Student: The target is a PAS domain-containing protein from Alphaproteobacteria, with this sequence: MSLKRSFRAELELSQSVIDSLPEAVAVFSPAGRLVVSNNAYAALWGSDPSTMLGEMFLSEASRDWQDQCTPSPVWDDLRDFATRRHDRAEWTVDLTLLDGRGLRCRVTPLAGGATLCAFSVQGAALPADDAAQAVRAH

The starting binder is this nanobody: QVQLVEYGGGSVQAGGYLRLSCVASGSTLGISTMGWYRQAPGKERELVASITYSGRAYYADSVKGRFTISRDNAKNTVYLQMNSLKPEDTAVYYCAARPIGSAEWNYWGQGTQVTVSS

Co-folded model of the target and the binder:
Amino acid sequence: MSLKRSFRAELELSQSVIDSLPEAVAVFSPAGRLVVSNNAYAALWGSDPSTMLGEMFLSEASRDWQDQCTPSPVWDDLRDFATRRHDRAEWTVDLTLLDGRGLRCRVTPLAGGATLCAFSVQGAALPADDAAQAVRAH
Amino acid sequence: QVQLVEYGGGSVQAGGYLRLSCVASGSTLGISTMGWYRQAPGKERELVASITYSGRAYYADSVKGRFTISRDNAKNTVYLQMNSLKPEDTAVYYCAARPIGSAEWNYWGQGTQVTVSS
Repeated sequence: MSLKRSFRAELELSQSVIDSLPEAVAVFSPAGRLVVSNNAYAALWGSDPSTMLGEMFLSEASRDWQDQCTPSPVWDDLRDFATRRHDRAEWTVDLTLLDGRGLRCRVTPLAGGATLCAFSVQGAALPADDAAQAVRAH
Repeated sequence: QVQLVEYGGGSVQAGGYLRLSCVASGSTLGISTMGWYRQAPGKERELVASITYSGRAYYADSVKGRFTISRDNAKNTVYLQMNSLKPEDTAVYYCAARPIGSAEWNYWGQGTQVTVSS
């Protein structure tokens, strides 16, 4: 059994696990290029990056997300955050989709400067108390 | 919890200059934007200038070309260089900070008085 077969099998299993999750997931490289997404992502945003020609960048993706949500400063903050080399800590925010559903966005810095964006559809918007946007220090 | 402390206020003659600084401490990793508001007697508090972590700046029209905002992320400090000061710049100046993702300026300093005499 070659190392190439074992490595590829592990990658396929990892992608299968991510595709089984209900949370919509997108991971961006330090340069802002989309490197991971799952089935829930495609279902939420209406596009599947795995079927697209060319590369998708955070700047494009976040504008597509922004266009499907009520106005929020989060999108400029996210684009700014993703370029940070330092001072990176996980944060969350509650948003509203244009169809009225609540959406919780969690942004997690990953090793090597990558950024995880995860989205969970909520049954109702969280209260106006902005404590939900608090930064978590680790 | 973020604490903001202003420095550098005072009295100057019209045409003069002042430099304000604001030092942030506490849970500062979650700050997106820092800035300065001012409030003159009998007026509403107004945004004067703001700056993001990456250095993008906004200025109110009344101060464009005269004031410059800058930010030192390593020191968690924002500065306001105020040149060509006018009597109408007289106000209490407040440092403020906006958390990442928040529509509201959640953190405020105590304010520092700037007085410009003719």

Tutor: All the structures and binding changes we discuss are computational predictions, not experimental observations.

Student: Numbering sequentially along each chain, would S32->A in the binder's CDR1 help or hurt the interaction?

Tutor: It is predicted to help. S32 hydrogen bonds to D77 on a target helix, whereas alanine simply rests against that aspartate. The hydroxyl may not repay the cost of shedding its water. This candidate becomes the best design so far.

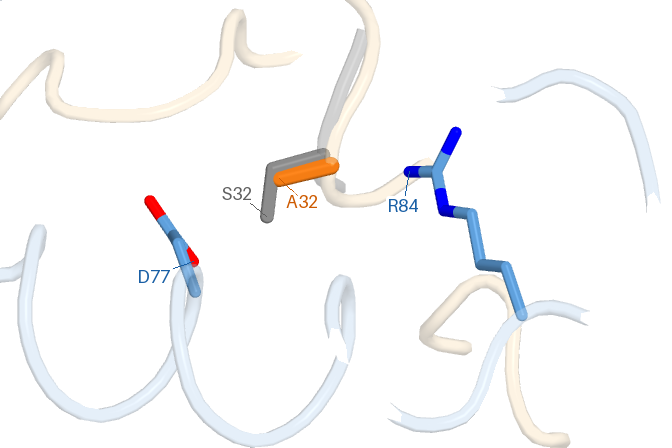
S32->A beside target D77 and R84, with the old side chain in gray, the new one in orange and target residues in blue. The close-ups each come from a single predicted structure, whose polar contacts are dashed; some don't hold up in repeat predictions, and the text doesn't count them.

Student: Is the A103->S candidate, in CDR3, going to bind the target worse?

Tutor: No, about equally, according to the model. Both side chains only graze target P73, and the added hydroxyl gains no hydrogen bond to the target. A103 stays.

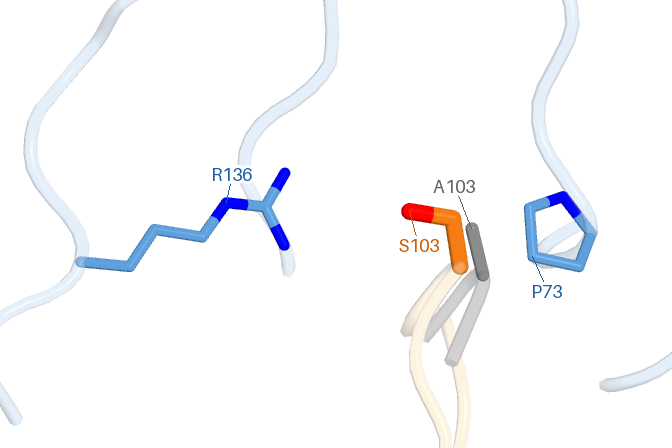
A103->S with target P73 and R136.

Student: In the model, does W105->Y tighten or loosen the complex?

Tutor: Neither; the modelled binding is about the same. This CDR3 position has no lasting contact with the target with either aromatic ring, which probably explains the indifference. W105 is kept.

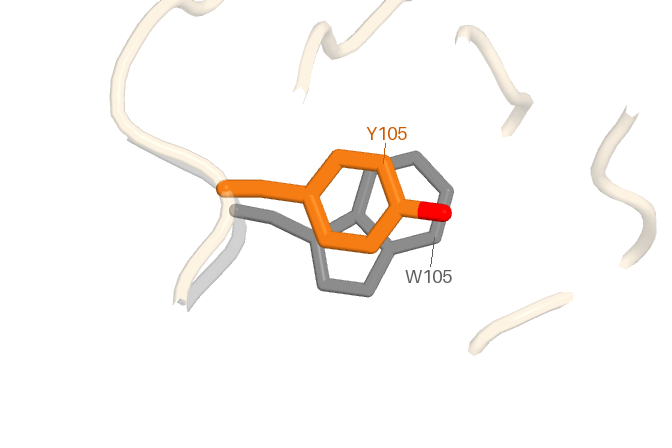
W105->Y, with no target residue near enough to show.

Student: Suppose Y58->F were present in CDR2. Would the nanobody become a poorer binder?

Tutor: No, it is expected to be about as good as before. The substitution removes a hydroxyl, but neither ring engages the target consistently, so there seems little to lose or gain. Y58 remains.

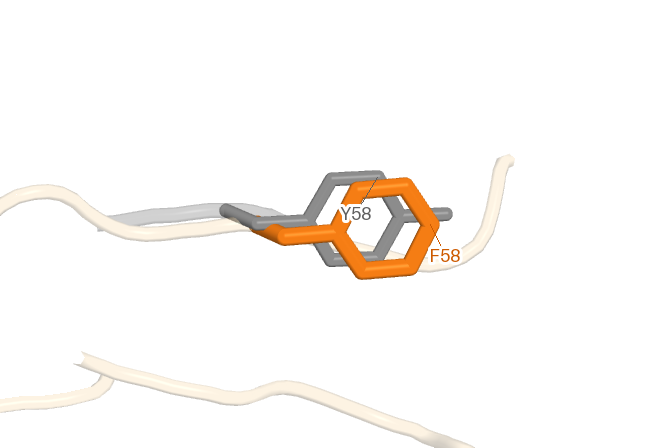
Y58->F, with no target residue close by.

Student: Would Y53->R, also in CDR2, help or hurt?

Tutor: Hurt, in the prediction. Y53 lies against R84 and D87 in a target loop, hydrogen bonding to D87 and to the backbone of H86. Arginine still touches target R84, but loses those bonds and puts one positive charge beside another. The backbone hydrogen bonds from binder L29 and I31 to R84 disappear too, suggesting that repulsion unsettles the neighboring CDR1. Y53 stays.

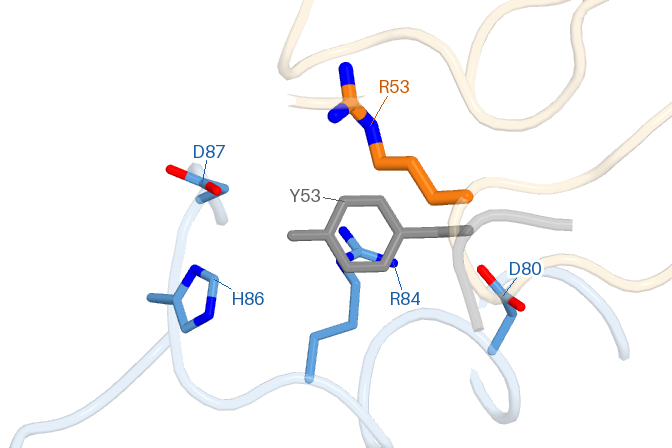
Y53->R among target D80, R84, H86 and D87.

Student: Is Y53->H going to bind worse than the best design so far?

Tutor: No, the computed binding is about equal. Histidine keeps the contact with target R84 and the hydrogen bond to D87, though not the bond to the H86 backbone. A mostly uncharged ring that can hydrogen bond appears to be enough here. With no clear gain, tyrosine is retained.

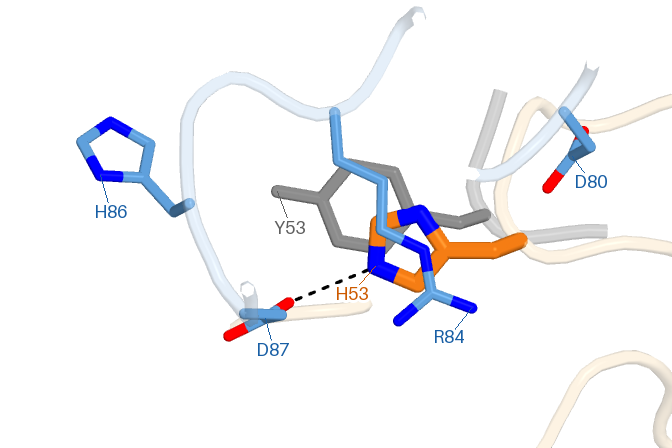
Y53->H among target D80, R84, H86 and D87.

Student: Does G101->L in CDR3 tighten or loosen the modelled complex?

Tutor: It loosens it greatly in the model. G101 hydrogen bonds through its backbone to target D77, while the leucine candidate cannot be placed reliably on the target, so its contacts are unknown. My inference is that having no side chain lets the backbone approach the helix closely. G101 is kept.

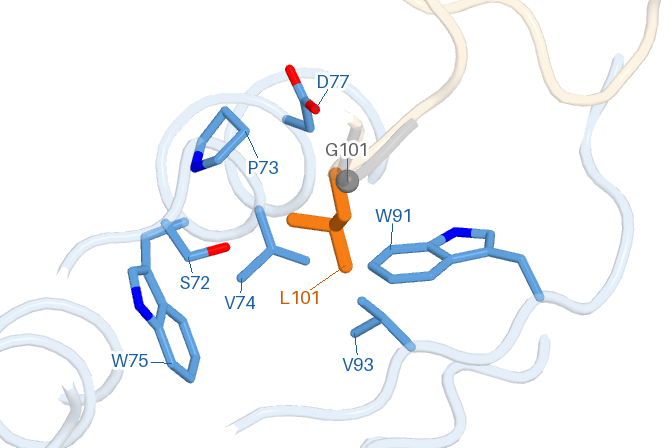
G101->L laid onto the earlier design's pose, near target P73, V74, D77, W91 and V93.

Student: Suppose A32->V and Y53->R were both present. Would this be a poorer binder?

Tutor: Yes, a far poorer one is predicted. Beforehand, A32 rests on target D77 and Y53 holds the loop at R84, H86 and D87; afterwards, no trustworthy binding arrangement emerges. Y53->R is already unfavorable alone, and branched valine may add crowding, but we have no result for valine by itself. Neither is adopted.

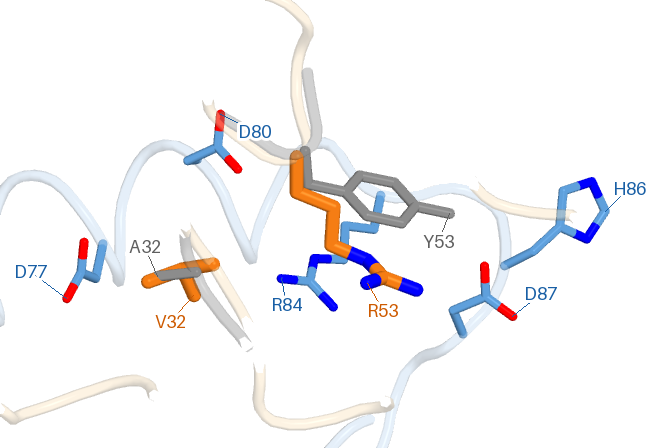
A32->V and Y53->R overlaid on the earlier design's pose, with target D77, D80, R84, H86 and D87.

Student: Would T52->R in CDR2 help or hurt the interaction?

Tutor: It is predicted to hurt. T52 hydrogen bonds to target D80. Arginine forms salt bridges with D77 and D80, lies against D76 and hydrogen bonds to its backbone, all of which looks well suited to an acidic patch. However, the nanobody shifts, losing the contact of its A32 with D77 and the backbone hydrogen bond from its S54 to D80. Accommodating the long side chain apparently costs more than the charge pairs return, so T52 stays.

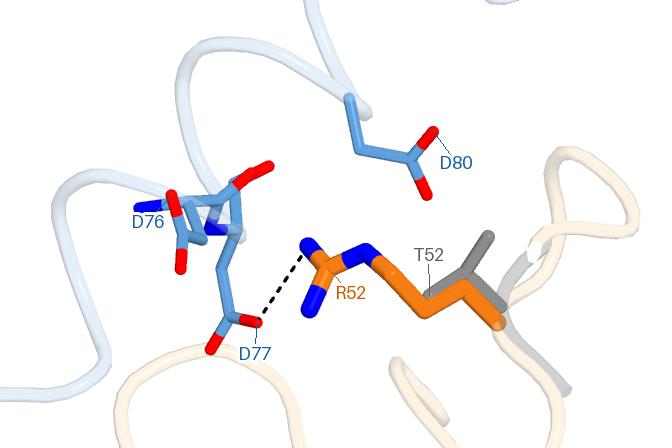
T52->R facing target D76, D77 and D80.

Student: Is the R56->I candidate going to bind the target worse?

Tutor: No, about equally in the prediction. R56 in CDR2 only brushes target D76 and D80, and isoleucine makes no persistent contact. Merely being near acidic residues seems to earn this arginine little. The substitution is not carried forward.

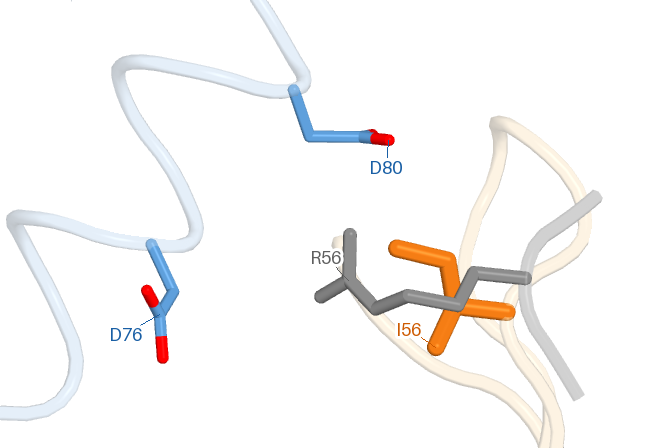
R56->I with target D76 and D80.

Student: In the model, does G101->Y tighten or loosen the complex?

Tutor: The modelled complex is much looser. In place of an interface with the glycine backbone bonded to target D77, there is no dependable docking position. An aromatic side chain fares like leucine, which supports the idea that space is scarce here. Glycine remains.

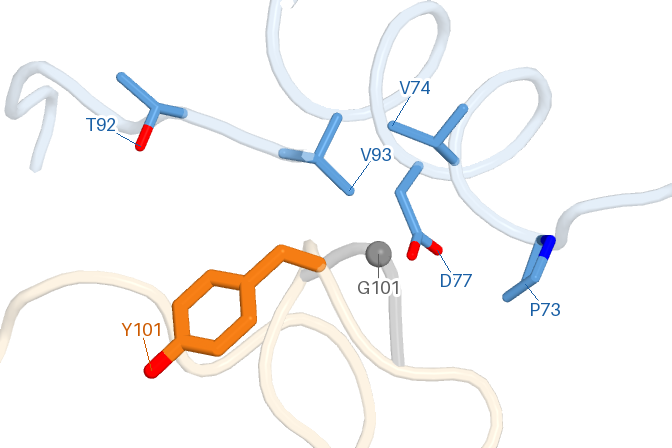
G101->Y superimposed on the earlier design's pose, near target P73, V74, D77, T92 and V93.

Student: Suppose L29->S were present in CDR1. Would the nanobody become a poorer binder?

Tutor: No, it is expected to be a better one. L29 touches target loop residues D87 and A89, and its backbone hydrogen bonds to R84. Serine keeps that bond and the D87 contact while giving up A89. The contacts alone don't explain the gain, though a small polar group may suit this charged loop better than a greasy one. S29 joins A32 in the best design so far.

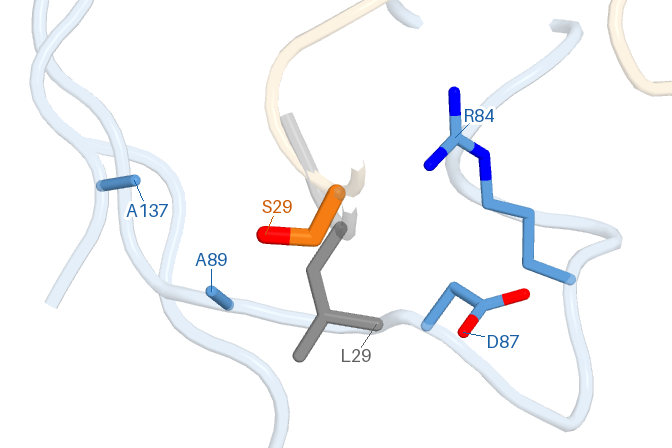
L29->S beside target R84, D87 and A89.

Student: With S29 in place, would A103->S help or hurt?

Tutor: Neither, really, by the prediction. As before, alanine and serine both make only glancing contact with target P73. A103 is kept.

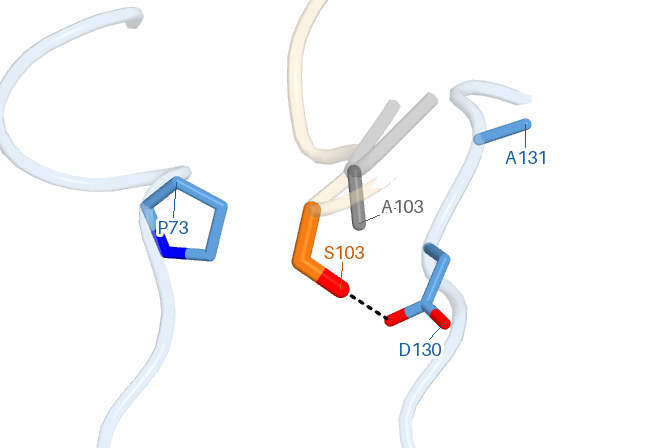
A103->S with target P73, D130 and A131.

Student: Is a candidate with both A32->Y and G101->W going to bind worse?

Tutor: Yes, far worse in the model. Two tiny residues that meet target D77, one by packing and one through its backbone, become bulky aromatics, and no convincing complex is found. Crowding is plausible and fits the other substitutions at binder position 101, but the two effects can't be separated. Both are discarded.

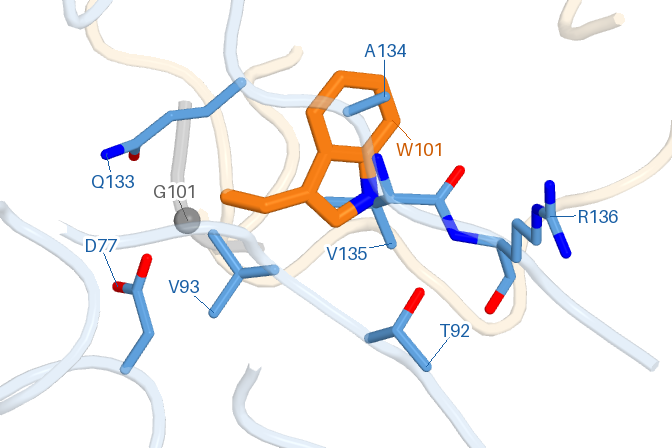
G101->W laid onto the earlier design's pose, with target residues including D77, T92 and V93.

Student: Do I100->L and S102->L together, both in CDR3, tighten or loosen the modelled complex?

Tutor: They are predicted to tighten it. I100 packs against W91 on a target strand, while L100 also reaches D77 and F81 on the helix. S102 skims target P73 and D77, and L102 does the same with a light touch on V93. Binder A103 now settles against P73, although A32 loses its contact with D77. Leucine's different branching at position 100 may fit the aromatic F81 and W91 patch better, but neither substitution is tested alone, so the credit belongs to the pair. Both enter the best design so far.

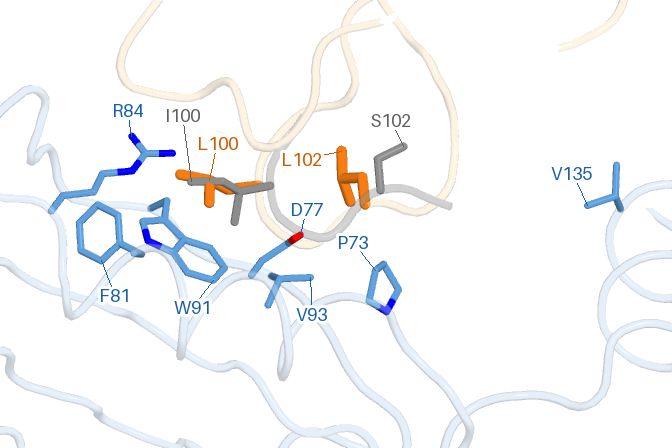
I100->L and S102->L with target P73, D77, F81, W91 and V93.

Student: Suppose R98->Y were present in CDR3. Would this be a poorer binder?

Tutor: Yes, a much poorer one, as computed. R98 forms a salt bridge with target D77, and with tyrosine the nanobody has no well-defined placement. A neutral ring cannot supply that charge pairing, so the bridge is probably an anchor. R98 stays.

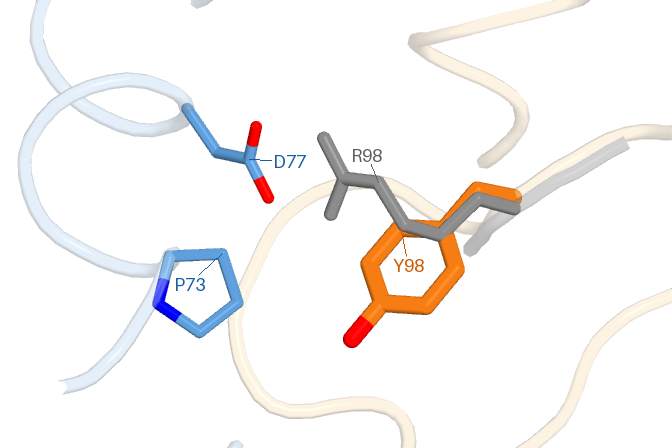
R98->Y overlaid on the earlier design's pose, beside target P73 and D77.

Student: Would Y53->S together with G101->S help or hurt?

Tutor: The pair is predicted to hurt badly. It removes the ring that lies on target R84 and D87 and adds a side chain where the binder's backbone bonds to D77. The resulting structure is too uncertain to read contacts from. Either change could be responsible, so this doesn't establish that serine alone is too large at position 101. Neither is kept.

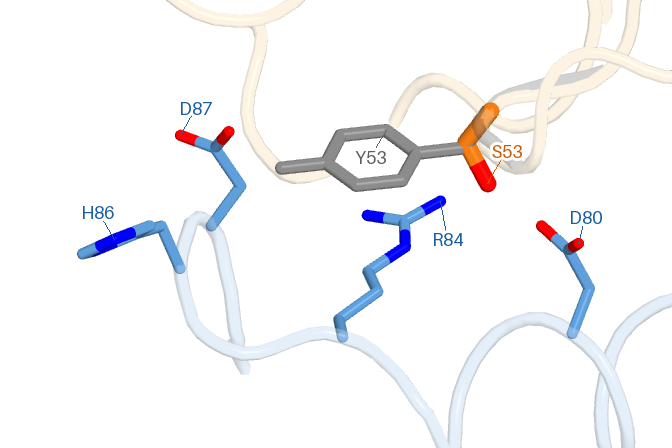
Y53->S superimposed on the earlier design's pose, with target D80, R84, H86 and D87.

Student: Which design is best overall?

Tutor: The one carrying L29->S, S32->A, I100->L and S102->L, which is predicted to bind far better than the start and has a confidently modelled interface. Its sequence is: QVQLVEYGGGSVQAGGYLRLSCVASGSTSGIATMGWYRQAPGKERELVASITYSGRAYYADSVKGRFTISRDNAKNTVYLQMNSLKPEDTAVYYCAARPLGLAEWNYWGQGTQVTVSS

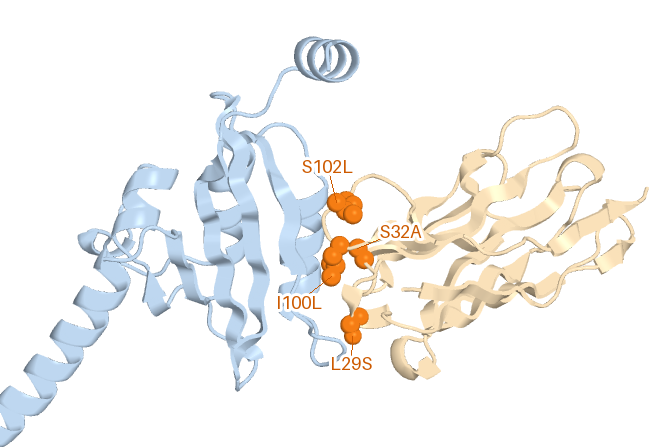
The whole final complex, with the target in pale blue, the binder in pale orange and the side chains that differ from the start as orange spheres.

Student: So what does this target want from a binder?

Tutor: At the target's acidic helix, the predictions favor arginine at binder position 98 to pair with D77, glycine at 101 to offer D77 its backbone, and S54 hydrogen bonding to D80, although no alternative to S54 is tested. They favor the leucine pair at 100 and 102, with L100 covering target F81 and W91, and nearby A103 resting on P73.

At the target loop from R84 to D87, they favor a hydrogen-bonding ring at binder position 53, either tyrosine or histidine, along with backbone bonds from binder residues 29 and 31 to R84. Small side chains do well in CDR1, with serine at 29 and alanine at 32. The substitutions tried at binder positions 56, 58, 103 and 105 matter little.

The predictions argue against bulk at 101, replacing R98 with a neutral ring, and a positive charge at 53 beside target R84. They also disfavor arginine at 52, where new salt bridges come with a shifted nanobody and the loss of existing contacts.